The starting design is a 70-residue helical minibinder set against a pathogenesis-related class 10 protein from Hypericum.

Target sequence: MGVYTTAEEATYRVPAHRMFKALVTERQIVAPKVMPSFFNSMEIVHGDGGVGTVKKANFAQGSGLPFKCMSLRIDALDTEKYYVRSTLFEGEYIGDTLEKIVHEIKMEPLENGCKSTVRSNYHLKPGAVFNEAVAEATKMHSQVLNKAIEEYLLSHPDVCA

Starting design: MLKEIEEAIERLKGIDDPEFKEPARRAKEFLNRIRRKLENGDTEGLDEEIAFAFSVLRMLLEYEKKAKKR

The two are predicted to dock like this:
Amino acid sequence: MGVYTTAEEATYRVPAHRMFKALVTERQIVAPKVMPSFFNSMEIVHGDGGVGTVKKANFAQGSGLPFKCMSLRIDALDTEKYYVRSTLFEGEYIGDTLEKIVHEIKMEPLENGCKSTVRSNYHLKPGAVFNEAVAEATKMHSQVLNKAIEEYLLSHPDVCA
Amino acid sequence: MLKEIEEAIERLKGIDDPEFKEPARRAKEFLNRIRRKLENGDTEGLDEEIAFAFSVLRMLLEYEKKAKKR
């Protein structure tokens, strides 16, 4: 049973508390506002935003993504240290080649913004072969969306304040 | 399909916003890998890679347009 691990770093010009809200705890509110052509909906379907919360994104047909939805559960959350661990249990090849995907996001305040580190573990089904290009494409998609969210926050100082 | 990929690469070359240059570079590199796979006949799983790449391109172009209007 194999695990494919990726890591990604990014820096943002927005303070950690604002970026963490926009990318994690309030992502279901922010992402559809920033990119309405890509999301039919993004919502909390179980829980209150803490550990055990389940969120579901339904992607718009105009997104062009090869899957229609994605569901995650929050496994750990520390809003003071800007840390979250989530498990994707539906979407992105889960059920075919993958058992699950576990993402860990940690943000570190910087003098003029923050640094984000994302570690992702793709848990393969027995005997499955994972297409690493899919993981790279997912990272590129996230990078673009997160930069667009950063731009939105810079131009709307009251959002995620 | 090769022509669509080459056109996408050309569109990405036109992105000059400093905040999106690195994502654009990364997307071009990804599309170049797809192009090489098509040229070599290595097409297994490639439809899904292409769909992802065009989704990234579409998102990137939409965000660059929005950023320039502010």
């Amino acid at each position: 049973m194999g695990v494919y691990t990726t890591a990604e770093e990014a820096t943002y010009r927005v303070p950690a508390h604002r970026m963490f809200k926009a990318l994690v705890t309030e992502r279901q509110i922010v992402a559809p506002k920033v990119m309405p052509s890509f999301f039919n909906s993004m919502e909390i379907v179980h829980g209150d935003g803490g550990v055990g919360t389940v969120k579901k994104a339904n992607f718009a047909q105009g997104s062009g993504l090869p899957f229609k939805c994605m569901s995650l559960r929050i496994d750990a959350l520390d809003t003071e240290k800007y840390y979250v661990r989530s498990t994707l249990f539906e979407g992105e090849y889960i059920g075919d080649t993958l058992e699950k995907i576990v993402h860990e996001i940690k943000m570190e305040p910087l003098e003029n913004g923050c640094k984000s580190t994302v570690r992702s573990n793709y848990h393969l089904k027995p005997g499955a072969v994972f297409n690493e290009a899919v993981a790279e494409a997912t990272k590129m998609h996230s990078q673009v969306l997160n930069k667009a969210i950063e731009e939105y926050l810079l131009s709307h100082p009251d959002v995620c304040a | 399909m090769l022509k669509e990929i080459e056109e996408a690469i050309e569109r990405l070359k036109g992105i000059d916003d400093p905040e999106f240059k690195e994502p654009a570079r990364r997307a071009k590199e990804f599309l170049n890998r797809i192009r090489r796979k098509l040229e070599n006949g290595d097409t297994e799983g490639l439809d899904e890679e292409i769909a992802f790449a065009f989704s990234v391109l579409r998102m990137l172009l939409e965000y660059e347009k929005k950023a320039k209007k502010r």

Gains and losses in binding here are predictions rather than measurements, and the structures too are computed.

The binder's second and third helices lie along a long target helix that includes A133 through E151. From the second helix, F30 covers target A133, E136, A137 and M140, while R26 forms salt bridges with target E8 and E136. From the third, F52 meets target L65, P66, F67, Y93 and A137, and M59 sits among target M35, F38, H141, V144 and L145. Each variant is built on the best design so far, the incumbent, and compared with it.

The first variant combines E19→A and F52→I, and it is predicted to bind much better. Binder E19 formed salt bridges with target R13 and K147, but also lay near the negative charges of E150 and E151. Alanine gives up both attraction and repulsion and simply rests against target E151. At position 52, isoleucine keeps target P66 and A137 while releasing the ring's other partners. Relief of charge repulsion and an easier fit for the smaller side chain are both plausible, but their shares cannot be separated. The variant becomes the incumbent, carrying both substitutions forward.

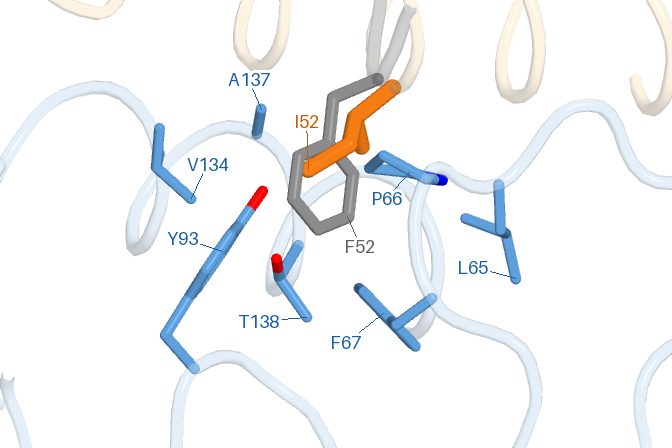
F52→I beside target L65, P66, F67, Y93 and A137, with the old side chain in gray, the new one in orange and target residues in blue. These views use one predicted model apiece and draw its polar contacts as dashes; some don't hold up in repeat predictions, and the text doesn't count them.

With F30→L and A51→L together, computed binding goes down sharply. Of the patch that the F30 ring covered, leucine holds only target A137. At position 51, leucine touches target P66 just as alanine did. Lost coverage at position 30 is a likely cause, though this pair does not isolate it. Neither substitution is kept.

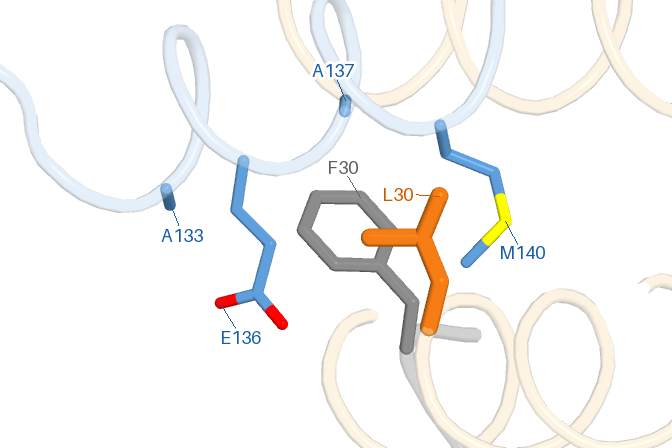
F30→L with target A133, E136, A137 and M140.

N32→E leaves predicted affinity about where it was. This position is on the binder's second helix, but neither asparagine nor glutamate has a lasting partner on the target. A charge added away from the contact surface apparently matters little, and the incumbent stands.

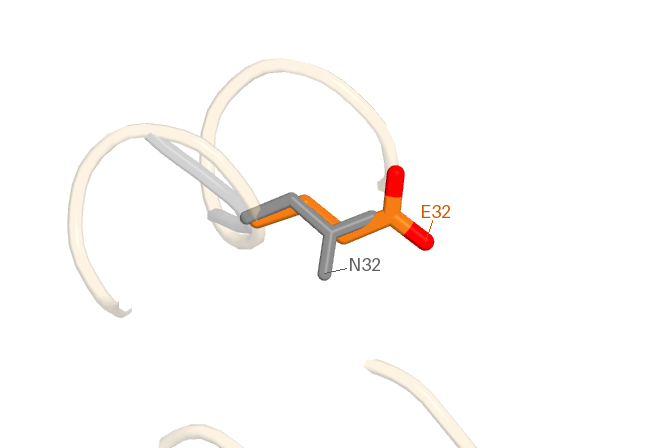
N32→E, with no target residue near enough to be drawn.

A51→P also makes no appreciable difference to computed binding. Alanine lay against target P66, whereas proline only grazes G64. Proline often disrupts a helix, but position 51 is near the beginning of the third helix, where it may be easier to accommodate. The contact with target P66 seems dispensable here. The incumbent retains A51.

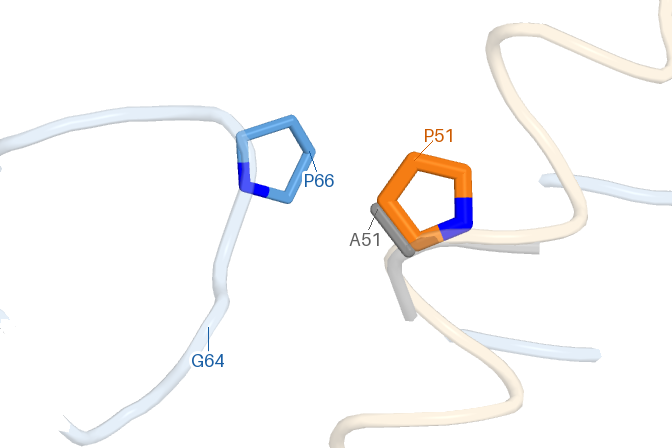
A51→P next to target G64 and P66.

The variant with I52→F and M59→L is predicted to bind much worse. The restored ring at 52 reaches target L65, F67, Y93, A137 and H141, a broader reach than isoleucine has. Leucine at 59 keeps target M35, F38 and V144 but loses H141 and L145, perhaps because a branched side chain cannot thread as far as flexible methionine. Either substitution could be responsible, and both are dropped. A wider spread of contacts at one position does not guarantee a better design.

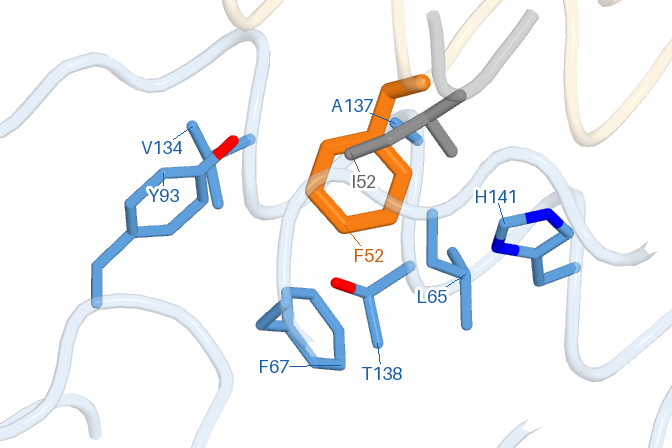
I52→F among target L65, F67, Y93, A137 and H141.

After A51→M, predicted affinity is essentially unchanged. The longer side chain still leans on target P66, and nearby binder R58 picks up contact with target F38 and a hydrogen bond to the backbone of G62, to no evident benefit. Since alanine, proline and methionine fare alike, position 51 appears to be a permissive edge of the interface. The incumbent stays.

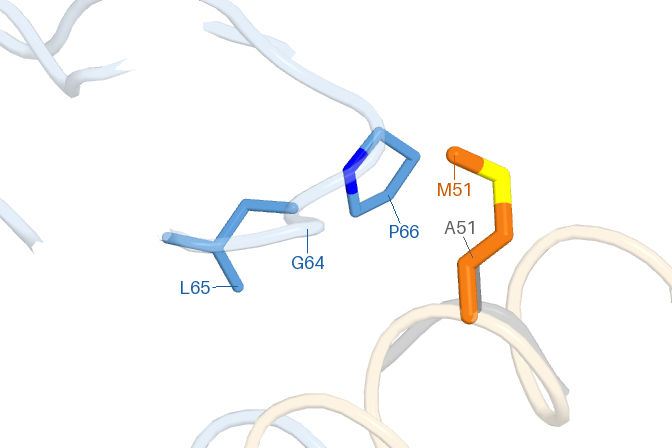
A51→M alongside target G64, L65 and P66.

R26→K paired with V56→T is predicted to bind about as well as the incumbent. Lysine loses arginine's salt bridges to target E8 and E136 and its hydrogen bond to Q143, and merely brushes M140 and Q143. It also no longer presents a like charge close to target K139. Threonine, similar in shape to valine, keeps target M140 and H141 and adds V144. The salt bridges may be worth less than they look, as is common for pairs exposed to water, or the two substitutions may offset each other. Neither is adopted.

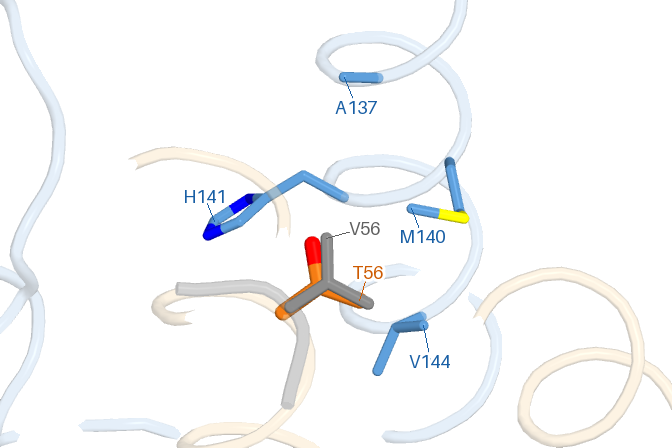
V56→T with target A137, M140, H141 and V144.

F30→R on its own decreases predicted affinity greatly. Arginine retains only target M140, abandoning A133, E136 and A137, and it forms no salt bridge with E136 despite the opposite charge. The two target alanines offer a low, nonpolar surface that probably suits a flat ring better than a flexible, charged chain. The incumbent keeps F30.

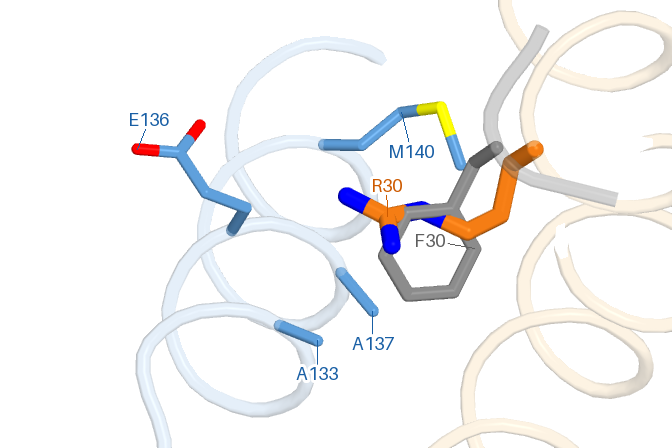
F30→R near target A133, E136, A137 and M140.

Computed binding goes down steeply with L60→N. Binder L60, on the third helix, rests against target V144, which asparagine scarcely reaches. A shorter, polar amide is a poor partner for valine, and it may also weaken the binder's own helix. The substitution is discarded, but it shows that a modest-looking contact can mark a sensitive position.

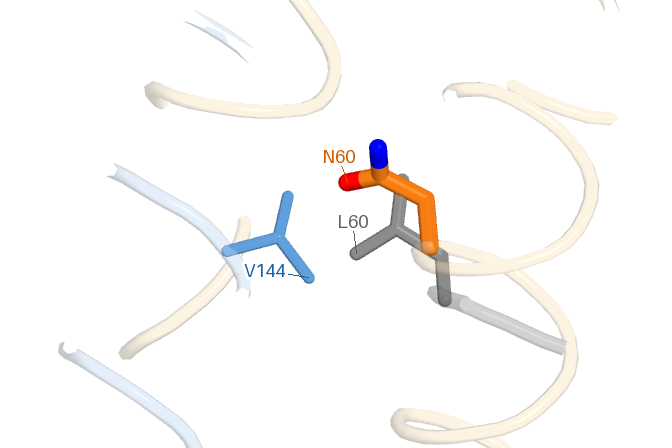
L60→N opposite target V144.

The I52→S variant is predicted to bind worse. Serine makes only glancing contact with target P66, A137 and H141, where isoleucine sat firmly against the first two, and binder F30 loses its hold on target A137 as well. A small hydroxyl side chain probably leaves this largely nonpolar hollow underfilled. Isoleucine remains.

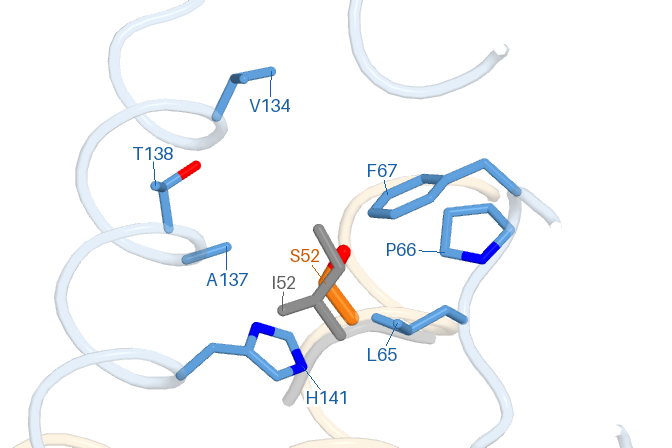
I52→S with target L65, P66, F67, A137 and H141.

When I52→L is combined with S55→D, predicted affinity decreases markedly. Leucine keeps target A137 but trades P66 for Y93 and V134, so the same atoms with different branching settle differently. Aspartate at 55 preserves serine's contact with target L65 and its hydrogen bond to H141, but loses the bond to the backbone of S63. A carboxylate cannot donate a hydrogen bond as a hydroxyl can, and it is costly to shield from water. Either change might explain the decline, and neither goes forward.

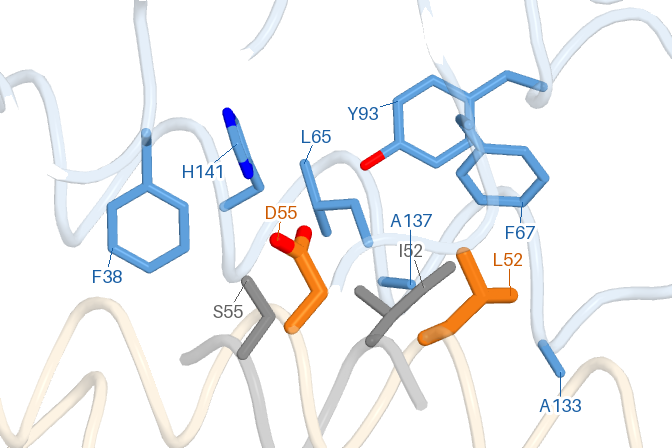
I52→L and S55→D amid target F38, L65, F67, Y93, A137 and H141.

R58→Q together with L60→F is predicted to bind far worse. In the incumbent, R58 only skims target F38 and the stretch from Q61 to G64, and glutamine does much the same. Phenylalanine at 60 meets target V144, as leucine did. The contacts do not explain the loss, and the pair is set aside.

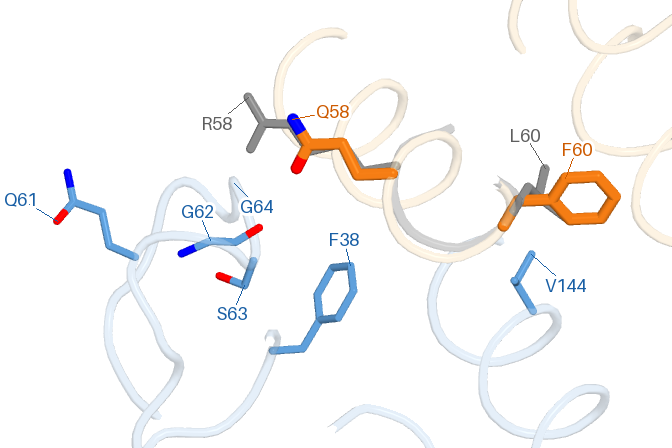
R58→Q and L60→F with target F38, Q61, G62, S63, G64 and V144.

With L60→F alone, computed binding again goes down by a wide margin, so this substitution is enough to account for the previous result. The ring still touches target V144, but binder F20 loses target E151, and binder D17 comes near that residue's like charge. The extra bulk may shift the neighboring binder loop. Taken with the asparagine variant, this suggests that position 60 needs both nonpolar character and roughly leucine's size and shape. L60 stays.

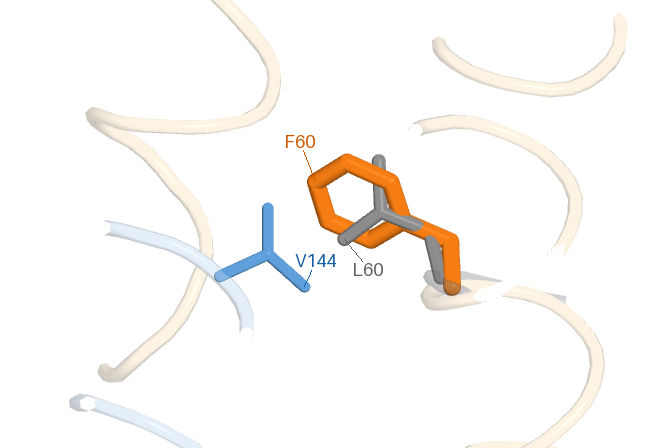
L60→F opposite target V144.

E49→A increases predicted affinity. At the start of the third helix, glutamate made a hydrogen bond to target N131 and lay against A133 and V134. Alanine gives up the bond and keeps both nonpolar contacts. Elsewhere, binder A27 gains target M140, E48 gains P66 and I52 gains F67. Removing a charged group from beside a nonpolar surface may let the helices settle closer, which would outweigh the lost bond. This variant becomes the incumbent, with A49 joining A19 and I52.

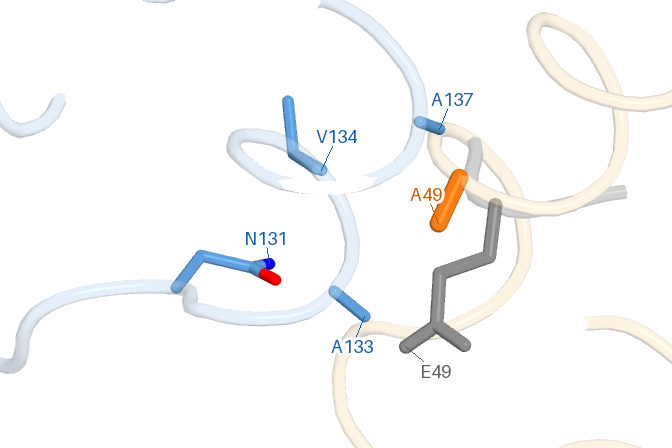
E49→A near target N131, A133, V134 and A137.

Against this incumbent, F30→T is predicted to bind much worse. Threonine reaches target E136 and M140 but leaves A133 and A137 uncovered. Like leucine and arginine before it, it spans only part of the patch, which points to the breadth of the ring as the useful feature. The substitution is not retained.

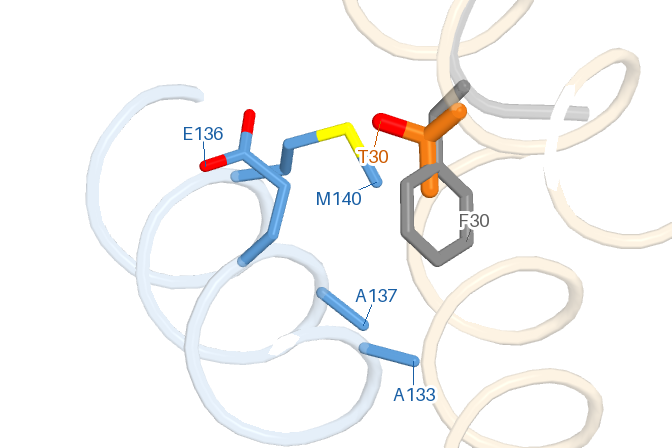
F30→T with target A133, E136, A137 and M140.

F30→Y holds computed binding about level. Tyrosine covers target A133, E136, A137 and M140 as phenylalanine does, and adds a hydrogen bond to the backbone of A133. That bond brings no clear gain, perhaps because it replaces bonds to water. Either ring appears to serve, and the incumbent keeps phenylalanine.

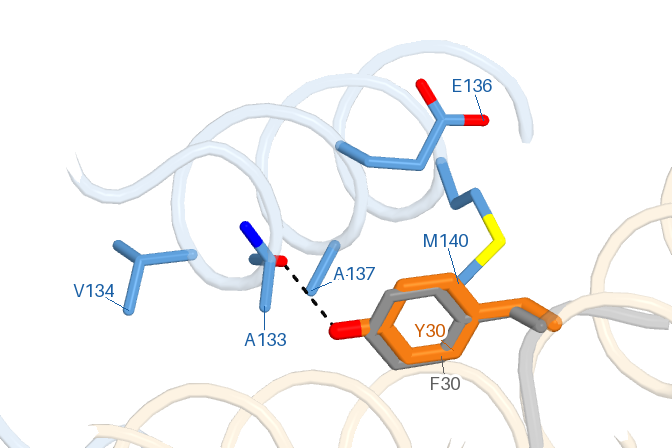
F30→Y with target A133, V134, E136, A137 and M140.

The best design overall carries E19→A, E49→A and F52→I. It is predicted to bind much better than the starting design, and its interface is modelled with confidence.

Final design: MLKEIEEAIERLKGIDDPAFKEPARRAKEFLNRIRRKLENGDTEGLDEAIAIAFSVLRMLLEYEKKAKKR

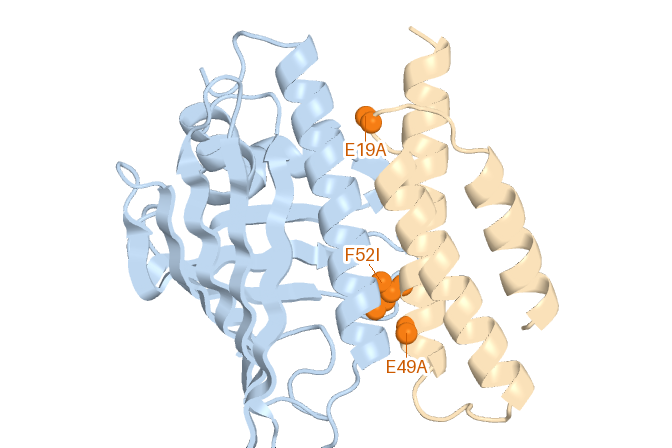
The final complex, with the target in pale blue, the binder in pale orange and the side chains that differ from the start as orange spheres.

For this target, the predictions favor well-fitted nonpolar side chains along its long helix and the neighboring loop. Binder position 30 wants an aromatic ring, phenylalanine or tyrosine, across target A133, E136, A137 and M140. Position 60 wants leucine against target V144, and position 49 does better with alanine than glutamate beside target A133 and V134. At position 52, between target P66 and A137, isoleucine is preferred to serine, and it also appears to suit better than phenylalanine or leucine, though those comparisons involve a second substitution.

The support for alanine at 19 near target E151, serine at 55 beside target S63 and H141, and methionine at 59 between target F38 and L145 likewise comes from paired changes, so these are sensible to keep but individually unproven. Positions 32 and 51 leave room for variation. The predictions argue against losing the ring at 30, placing a small polar residue at 52 or 60, and crowding 60 with phenylalanine. They also caution against valuing a hydrogen bond or salt bridge above the fit of the nonpolar surfaces around it.